# Prefoldin alpha subunit minibinder: design review

The target is the prefoldin alpha subunit from Saccharomycetales.

Target sequence: MSIDITKLEPEQVLQLRKQFESELDHFTTSLNALSVALNRYKECIANINQVSDKNAEGKEILVPLSSSLYVPGKVKDNDKFLVDVGTGYYVEKNAKDSIEFYNSRIQQLNKDYQQVTSIINEKSQTLQRVDQVLREKAHQVEKNQAAQAQAQK

Starting binder sequence: SELKQFIRLVLRWQRADVLGPDVIQQLLRIAIVFLPEPIDDEDDDDDDDIDGRDKRDKLRALRKQLERAAKSGNFPEVARILEEILSV

Backbone model:
């Protein structure tokens, strides 16, 4: 921060606080989105492990035709998966390669999550300084008003 | 800056298609808000070099394209324009 916030007028400090609060809300929204995506990838791995389990081979499953209608089905080949690799394209992978793909995505998203958390921590520390300066300016106004009232006696 | 760093993250998430269309659309709108304000009322009588003037004109044109793409809901185009703005 190259600007000395103690030299700003109280109204300017208040606007800066509002700006930083808005930025923090937006960063937090992105953390929530990353967490949802991470959980989806982890669920994909769990589902691959369940389908690939020898004890699950040939078991009947329910296939949704809609949210209100299901048909019974069986998994024909438990080592072939269609993996969404982005942009609407699906690629066939075996269980091992599918798990490696999802683990790679999880690793990258965890790094991104930590990067956003670092940005939030830095902005939060700056916001604490802004709040402190705003309180100090409010107290100075109160002292000046009290001094004026006393001098007018 | 933290804002440009965050915009670059959103663009990587969009390219990798890791967050789904509704979420990435919301984050791209946020990234537009995080772009620095343009210097829109500067006089043309600066004694600036030609590179500085061309850069401002390019950024102004890109921001107009960005606004049009966002209004039309063309979020792949929003991402492309944001990438270009950050590379200027």
């Amino acid at each position: 921060m190259s600007i000395d916030i103690t030299k700003l007028e109280p109204e300017q400090v208040l606007q800066l606080r509002k700006q930083f609060e808005s930025e923090l809300d937006h960063f937090t929204t992105s953390l929530n989105a990353l967490s949802v995506a991470l959980n989806r990838y982890k669920e994909c791995i769990a589902n691959i492990n369940q389908v690939s389990d020898k004890n699950a081979e040939g078991k009947e499953i329910l296939v949704p035709l809609s949210s209100s209608l299901y048909v019974p089905g069986k998994v024909k080949d438990n080592d072939k998966f269609l993996v969404d690799v982005g942009t609407g394209y699906y690629v066939e992978k075996n269980a091992k390669d599918s798990i490696e793909f999802y683990n790679s995505r999880i690793q990258q998203l965890n790094k991104d999550y930590q990067q956003v958390t670092s940005i939030i921590n830095e902005k939060s520390q700056t916001l604490q300084r802004v709040d402190q300066v705003l309180r100090e300016k409010a107290h100075q106004v109160e002292k000046n008003q009290a001094a004026q009232a006393q001098a007018q006696k | 800056s933290e804002l440009k760093q965050f915009i670059r993250l959103v663009l990587r998430w969009q390219r990798a298609d890791v967050l789904g269309p509704d979420v990435i659309q919301q984050l791209l709108r946020i990234a537009i808000v995080f772009l620095p304000e343009p210097i829109d009322d500067e006089d043309d009588d600066d004694d600036d070099d030609i590179d500085g003037r061309d850069k401002r004109d390019k950024l102004r044109a890109l921001r107009k394209q960005l606004e049009r793409a966002a209004k039309s809901g063309n979020f792949p185009e929003v991402a492309r324009i944001l990438e270009e703005i950050l590379s200027v």

The structures and binding effects described below are plausible, but all of them are computed and none has been measured.

## Ile30Gly/Phe34Trp/Ile85Val

With Ile30Gly/Phe34Trp/Ile85Val, the starting binder is predicted to grip the target better, and the variant becomes the working design. Binder residue 34, on helix 2, lies against target Glu23, His26 and Phe27 both as Phe and as Trp. Gly30, also on helix 2, gives up most of Ile30's contact with His26, while residue 85 has no steady contact either way. The larger aromatic surface of Trp34 may help, but the three changes are not separated.

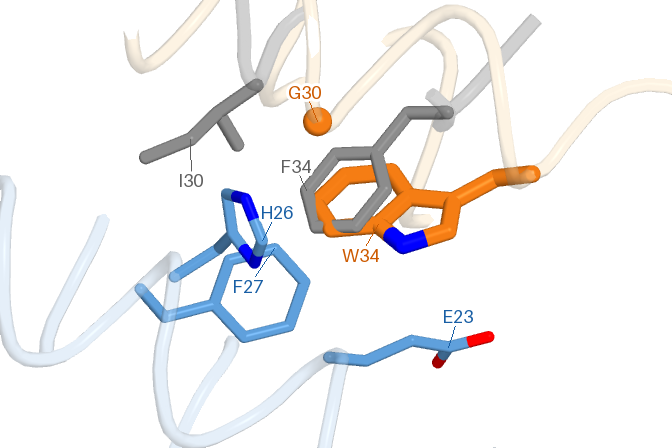
Phe34Trp and Ile30Gly beside target Glu23, His26 and Phe27, with old side chains in gray, new ones in orange and target residues in blue. Dashes in these pictures mark polar contacts in a single prediction; only those that persist from model to model count as bonds in the text.

## Phe6Tyr/Leu27Tyr/Trp34Asn

Binding to the target under Phe6Tyr/Leu27Tyr/Trp34Asn is predicted to be badly impaired, so the working design stays. On helix 1, Tyr6 keeps Phe6's contacts with target Phe27 and Ser30 and adds a hydrogen bond to His26. On helix 2, Tyr27 reaches His26, Thr29, Ser30 and Ala33, where Leu27 meets only Ser30. Asn34, however, keeps Glu23 and loses His26 and Phe27. A likely reason is that small, polar Asn cannot replace the broad aromatic surface of Trp, and the new contacts do not make up for it.

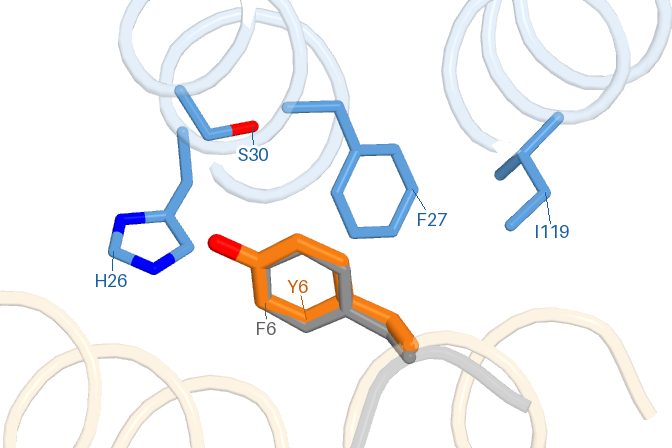
Phe6Tyr beside target His26, Phe27, Ser30 and Ile119.

## Arg12Gln/Ala16Met/Leu27Met

If the working design is edited by Arg12Gln/Ala16Met/Leu27Met, it is predicted to bind the target less strongly; the variant is not carried forward. Arg12, on helix 1, forms a salt bridge with target Asp112, and Gln12 keeps only a hydrogen bond there. Near the end of the same helix, Met16 rests against Arg105 in place of a hydrogen bond from Ala16's backbone. Met27 still touches Ser30. The loss of positive charge opposite Asp112 probably contributes, though the other two changes may share the blame.

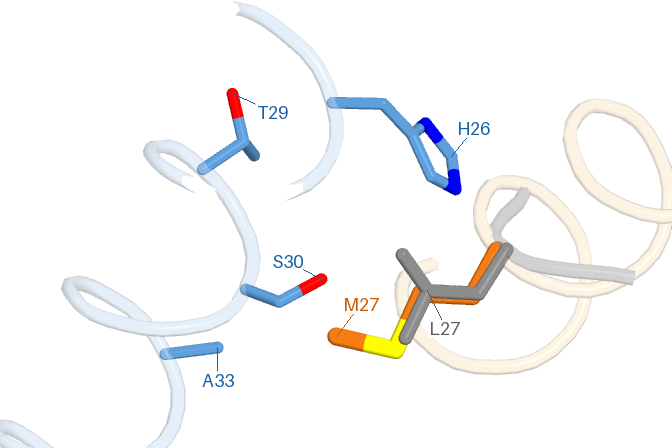
Leu27Met beside target His26, Thr29, Ser30 and Ala33.

## Val18Met/Leu27Gly/Trp34His

With Val18Met/Leu27Gly/Trp34His, this binder is predicted to grip the target much worse, and the working design is unchanged. Met18, in the loop after helix 1, gains contacts with target Gln108 and Leu109 while keeping Arg105. On helix 2, Gly27 all but loses Ser30, and His34 holds Glu23 and Phe27 but not His26. The gains in the loop do not offset the rest, perhaps because both helix 2 changes shrink the side chains facing the target.

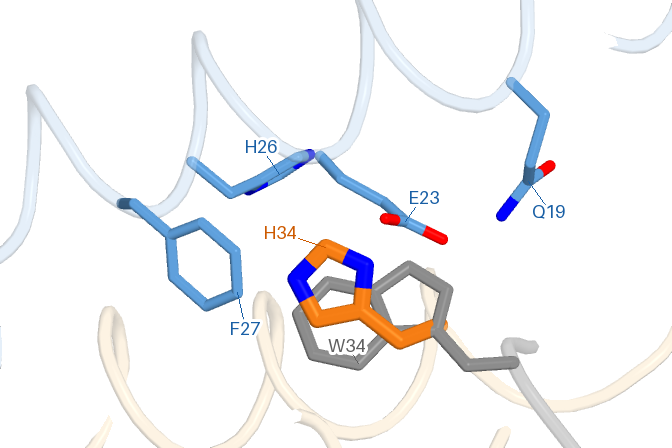
Trp34His beside target Gln19, Glu23, His26 and Phe27.

## Phe6Thr/Arg12Lys/Leu27Gln

Binding to the target under Phe6Thr/Arg12Lys/Leu27Gln is predicted to be severely impaired; the working design stays as it is. Lys12 preserves the salt bridge with target Asp112, and Gln27 forms hydrogen bonds with His26 and Ser30. Thr6, by contrast, leaves only marginal contact with His26 and Phe27, where Phe6 sits firmly against Phe27 and Ser30. The loss of a large aromatic side chain at position 6 is the likeliest weakness, though this set does not isolate it.

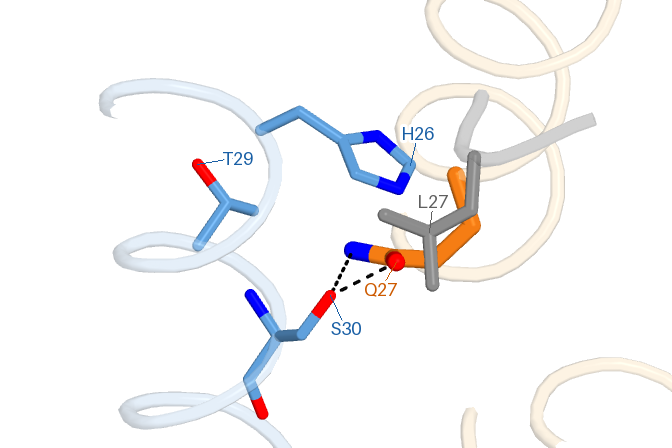
Leu27Gln beside target His26, Thr29 and Ser30.

## Gln5His/Val23Trp/Leu27Ser

If the working design is edited by Gln5His/Val23Trp/Leu27Ser, it is predicted to bind the target about as strongly as before. With no clear gain, the variant is not adopted. On helix 1, His5 makes a hydrogen bond to target Gln115 and fuller contact with Ile119 than Gln5 does. On helix 2, Trp23 trades Ala33 for His26, Thr29 and Ser30, while Ser27 trades Ser30 for His26. Elsewhere, Leu9 loses Asp112 and Asp17 loses its hydrogen bond to the backbone of Thr87. Gains and losses seem to cancel.

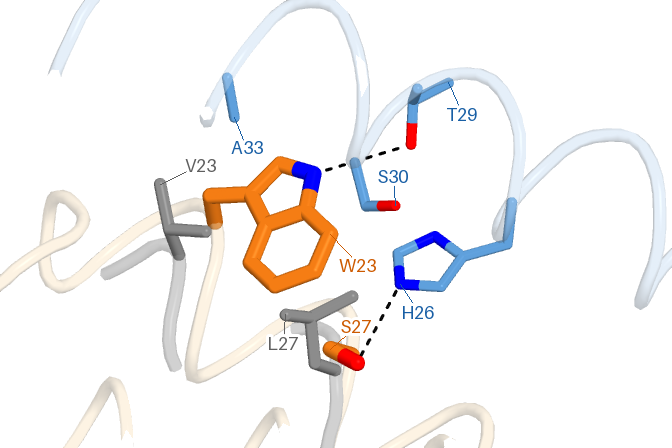
Val23Trp and Leu27Ser beside target His26, Thr29, Ser30 and Ala33.

## Glu2Asp/Phe6Leu/Leu27Phe

With Glu2Asp/Phe6Leu/Leu27Phe, this binder is predicted to grip the target far worse, and the variant is set aside. Glu2, at the start of helix 1, has a salt bridge with target Lys123 and touches Ile119; Asp2 has neither, yet still sits near the like charge of Glu122. Leu6 keeps Phe27 but loses Ser30, and Phe27 of the binder exchanges Ser30 for His26. Asp is shorter than Glu, which may explain the lost salt bridge, but the size of the drop cannot be pinned on one change.

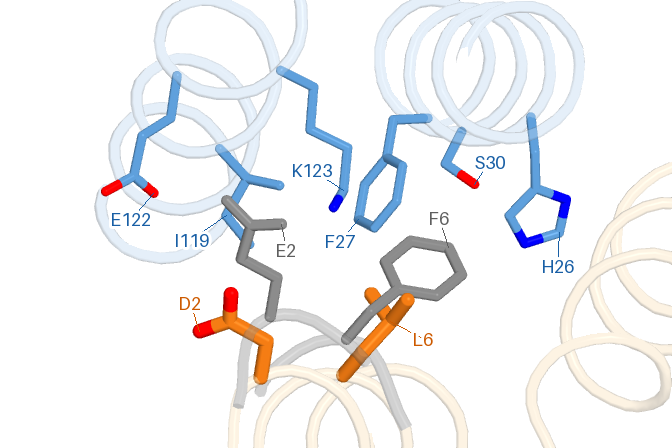
Phe6Leu and Glu2Asp beside target His26, Phe27, Ser30, Ile119, Glu122 and Lys123.

## Ala16Asn/Leu27Asn/Trp34Arg

Binding to the target under Ala16Asn/Leu27Asn/Trp34Arg is predicted to be impaired, and the working design is kept. Asn16 adds side-chain contact with target Arg105 to the existing backbone hydrogen bond, and Asn27 forms a hydrogen bond with Ser30. Arg34 has only slight contact with Glu23 and Phe27 and none with His26. Arg is long and charged but lacks an aromatic ring, which probably makes it a poor stand-in for Trp here.

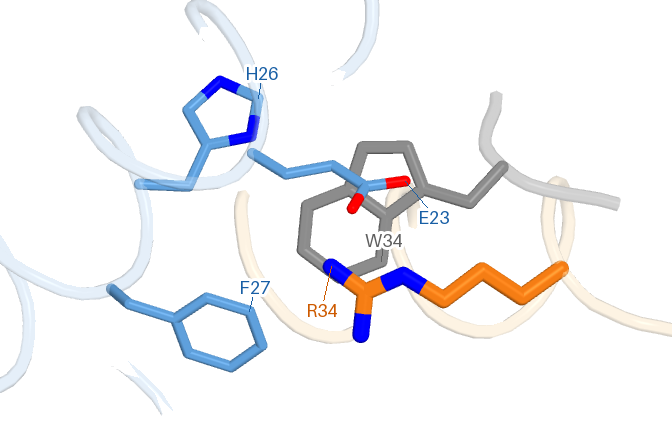
Trp34Arg beside target Glu23, His26 and Phe27.

## Leu9Lys/Leu27Thr/Trp34Asn

If the working design is edited by Leu9Lys/Leu27Thr/Trp34Asn, it is predicted to bind the target much less strongly, so nothing is carried forward. In the working design, Leu9 on helix 1 rests against target Asp112 and Gln115, Leu27 meets Ser30, and Trp34 covers Glu23, His26 and Phe27. The variant has no dependable modelled placement, so its new contacts cannot be read. Replacing Trp34 with a small polar residue again looks costly, though Lys9 and Thr27 may matter as much.

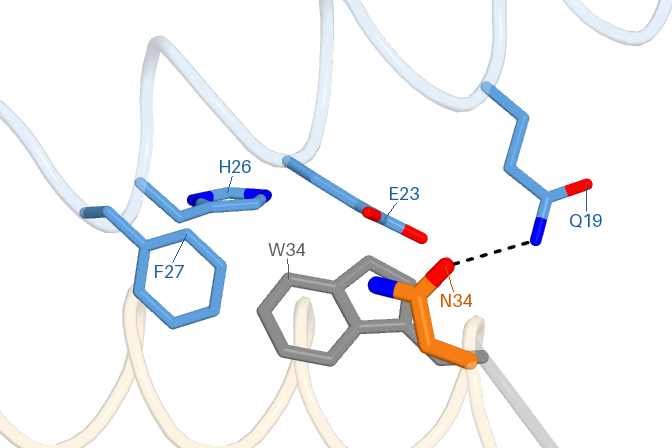
Trp34Asn beside target Gln19, Glu23, His26 and Phe27.

## Arg12Ala/Trp13Phe/Ala16Pro

With Arg12Ala/Trp13Phe/Ala16Pro, this binder is predicted to grip the target much worse; the working design stands. All three positions are on helix 1. Arg12 pairs with target Asp112, Trp13 touches Ser30, Leu34, Asp112 and Val116, and Ala16 offers a backbone hydrogen bond to Arg105. The model gives no trustworthy position for the edited binder. Ala12 cannot form a salt bridge with Asp112, a plausible part of the loss, but the three effects cannot be told apart.

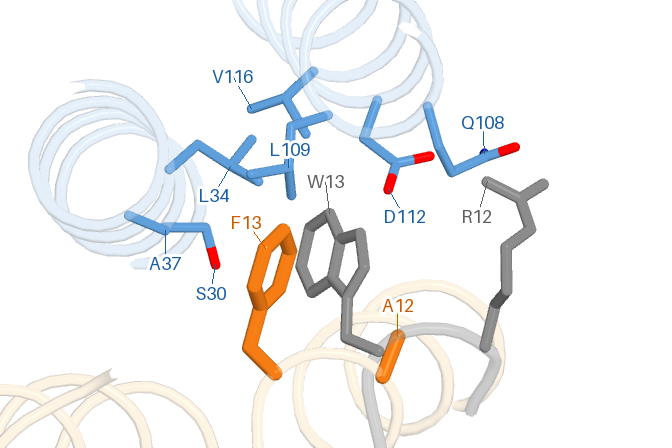
Trp13Phe and Arg12Ala beside target Ser30, Leu34, Ala37, Gln108, Leu109, Asp112 and Val116.

## Gln5Met/Leu19Ser/Val23Ser

Binding to the target under Gln5Met/Leu19Ser/Val23Ser is predicted to be strongly impaired, and the working design does not change. Gln5 has only light contact with target Gln115 and Ile119. Leu19, in the loop, lies against Ala33 and Leu34, and Val23 on helix 2 also meets Ala33. No reliable pose emerges for the variant. The two Ser changes put small polar groups where greasy side chains meet greasy target residues, which is probably unfavorable.

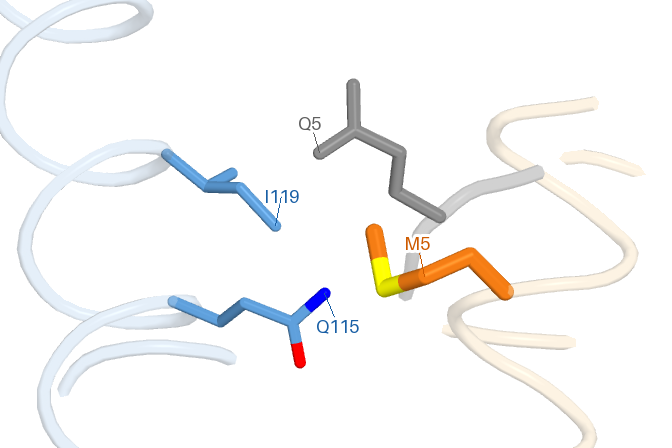
Gln5Met beside target Gln115 and Ile119.

## Arg12Tyr/Asp17Gln/Leu19Trp

If the working design is edited by Arg12Tyr/Asp17Gln/Leu19Trp, it is predicted to bind the target far less strongly; the variant is dropped. Arg12 holds target Asp112, the side chain of Asp17 bonds to the backbone of Thr87, and Leu19 sits against Ala33 and Leu34. The edited complex is too uncertain to show what replaces these contacts. Tyr12 brings no positive charge to Asp112, which may hurt, while the much bulkier Trp19 could add its own problem.

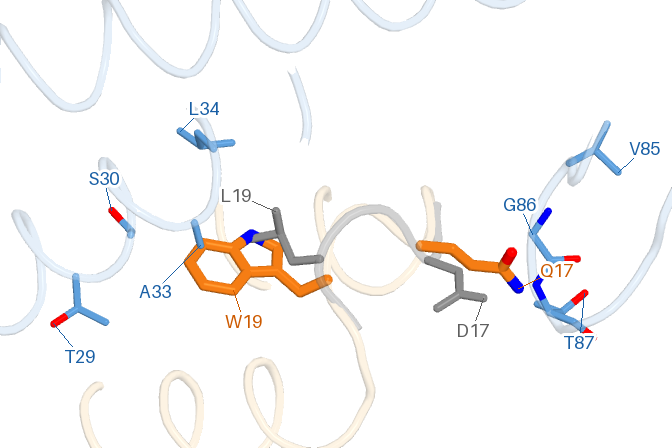
Leu19Trp and Asp17Gln, with the variant laid onto the earlier design's pose, beside target Thr29, Ser30, Ala33, Leu34, Val85, Gly86 and Thr87.

## Phe6Asn/Leu9Ala/Arg12His

With Phe6Asn/Leu9Ala/Arg12His, this binder is predicted to grip the target far worse, and the working design remains. The changes fall along one stretch of helix 1, where Phe6 meets target Phe27 and Ser30, Leu9 meets Asp112 and Gln115, and Arg12 pairs with Asp112. The model cannot place the variant dependably. Asn6 and Ala9 both reduce the greasy surface available to the target, a likely but unseparated cause.

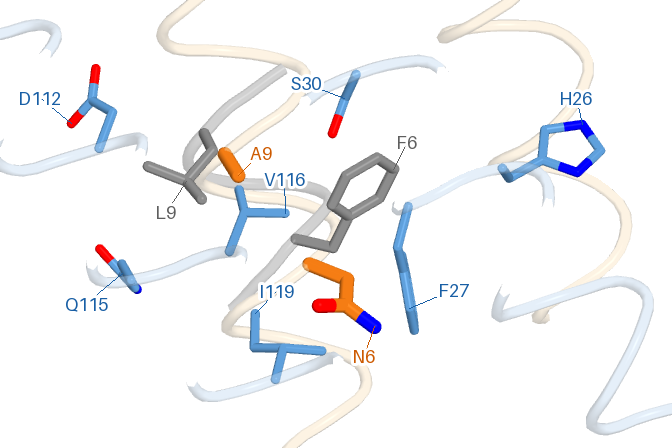
Phe6Asn and Leu9Ala, with the variant laid onto the earlier design's pose, beside target His26, Phe27, Ser30, Asp112, Gln115, Val116 and Ile119.

## Asp17Gly/Gln26Glu/Gly30Ser

Binding to the target under Asp17Gly/Gln26Glu/Gly30Ser is predicted to be preserved, but not improved, so the working design is retained. Gly17 loses the loop's side-chain hydrogen bond to the backbone of target Thr87 and keeps only faint contact with Gly86. On helix 2, Glu26 has little contact, as Gln26 does, while Ser30 gains a hydrogen bond to His26. The new bond may balance the lost one.

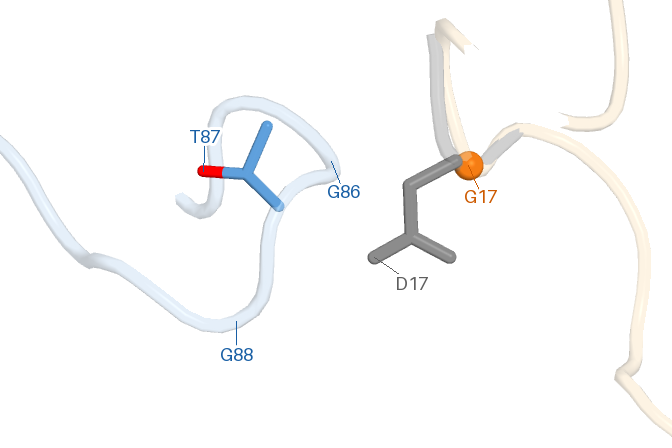
Asp17Gly beside target Gly86, Thr87 and Gly88.

## Trp13Leu/Gly20Pro/Asp45Ala

If the working design is edited by Trp13Leu/Gly20Pro/Asp45Ala, it is predicted to bind the target more strongly, and the variant becomes the new working design. Leu13 keeps target Leu34 but gives up Ser30, Val116 and both contact and a hydrogen bond with Asp112. Pro20, in the loop, now rests against Arg40, where Gly20 has no steady contact. Residue 45 touches nothing before or after. The binder also shifts on the target, bringing Phe6 against His26. These contacts do not clearly explain the gain; the stiffer Pro20 loop is one possibility.

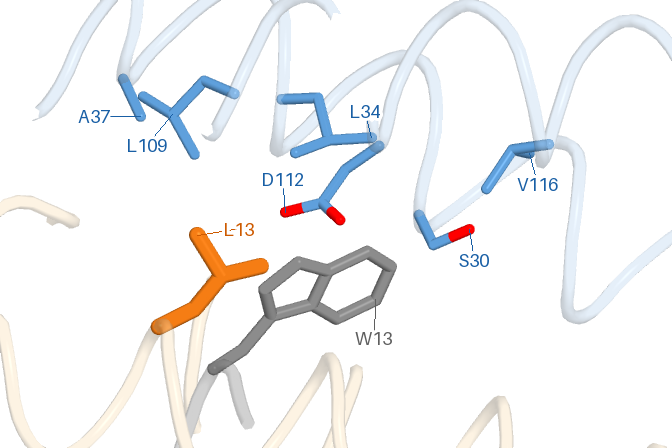
Trp13Leu beside target Ser30, Leu34, Ala37, Leu109, Asp112 and Val116.

## Phe6Leu/Arg15Leu/Ala16Lys

With Phe6Leu/Arg15Leu/Ala16Lys, this binder is predicted to grip the target much worse, and the working design is not replaced. Phe6 now sits against target His26 and Phe27. Arg15, near the end of helix 1, touches Thr87 and shares a backbone-to-backbone hydrogen bond with it, and Ala16 lies lightly near Tyr41, Asp84, Gly86 and Arg105. The variant's own contacts are too uncertain to interpret. Lys16 would bring positive charge near Arg105, a possible source of repulsion.

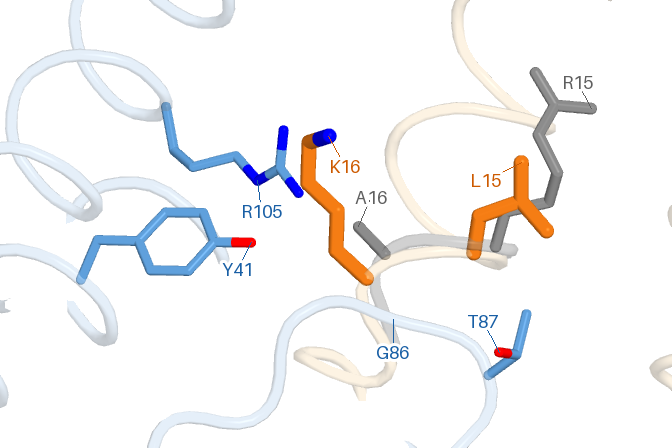
Ala16Lys and Arg15Leu beside target Tyr41, Gly86, Thr87 and Arg105.

## Glu2Ser/Gln5Ile/Val33Glu

Binding to the target under Glu2Ser/Gln5Ile/Val33Glu is predicted to be improved, and the variant becomes the working design. Glu2 has a salt bridge with target Lys123 but also sits near the like charge of Glu23. Ser2 removes that clash, keeps Phe27 and holds Lys123 by a hydrogen bond. Ile5 lies against Phe27 and Ile119, where Gln5 only grazes Ile119. Glu33, on helix 2, just reaches His26. Greasy Ile5 suits its greasy neighbors and is a plausible contributor, but credit belongs to the set.

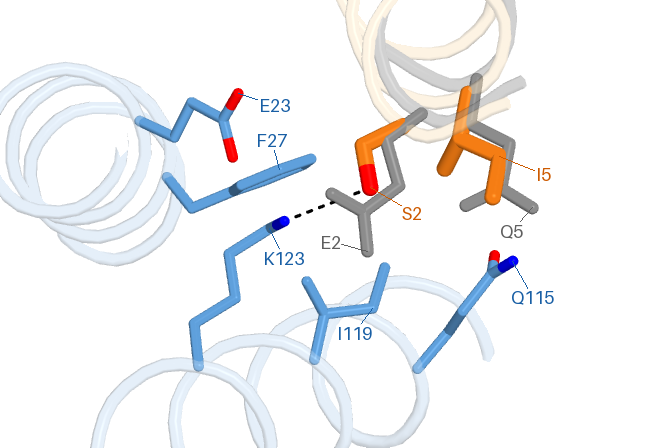
Glu2Ser and Gln5Ile beside target Glu23, Phe27, Gln115, Ile119 and Lys123.

## The final design

This last variant is the best of the series, with much stronger predicted binding than the starting design.

Final binder sequence: SSLKIFIRLVLRLQRADVLPPDVIQQLLRGAIEWLPEPIDDEDDADDDDIDGRDKRDKLRALRKQLERAAKSGNFPEVARILEEVLSV

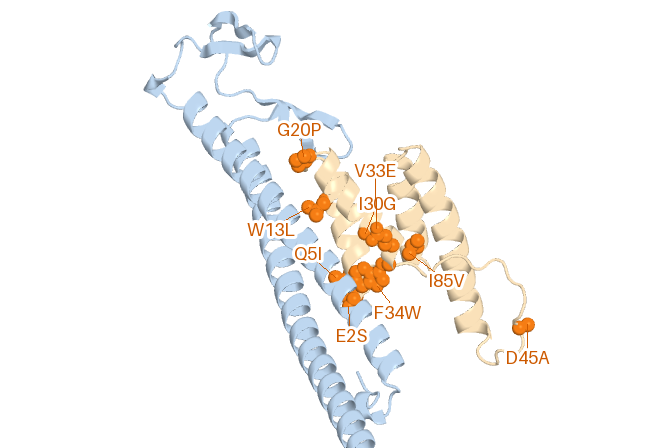
The whole final complex, with the target in pale blue, the binder in pale orange and the side chains that differ from the start as orange spheres.

## What this target wants from a binder

The predictions favor a greasy helix 1 face with one well-placed positive charge. Phe6 is best left alone: Tyr, Thr, Leu and Asn all appear in much weaker sets. Leu9 also looks worth keeping, since Lys and Ala fare badly in company. At position 5, Ile belongs to an improved set, His to a neutral one and Met to a poor one, so greasiness alone is not a guarantee. Arg12 faces target Asp112, and every set that replaces it is weaker. Even Lys12, which keeps the salt bridge, comes in a poor set, though beside Phe6Thr.

On helix 2, position 34 favors a large aromatic side chain against target Glu23, His26 and Phe27. Trp appears in the first improved set, while sets with Asn, His or Arg are all weaker. Position 27 is less clear: Leu survives throughout, yet Ser27 sits in a set that holds steady.

In and around the loop, the predictions favor keeping Ala16 small and Leu19 greasy, and they tolerate Pro20. Asp17 seems less critical, since Gly17 belongs to a neutral set. Position 13 accepts Leu within an improved set, so Trp's many contacts there are not essential.

The main things to avoid are small or polar replacements at positions 6 and 34, loss of the positive charge at 12, and Pro or Lys at 16. Because the changes always come in threes, each of these lessons is a lead to test one change at a time.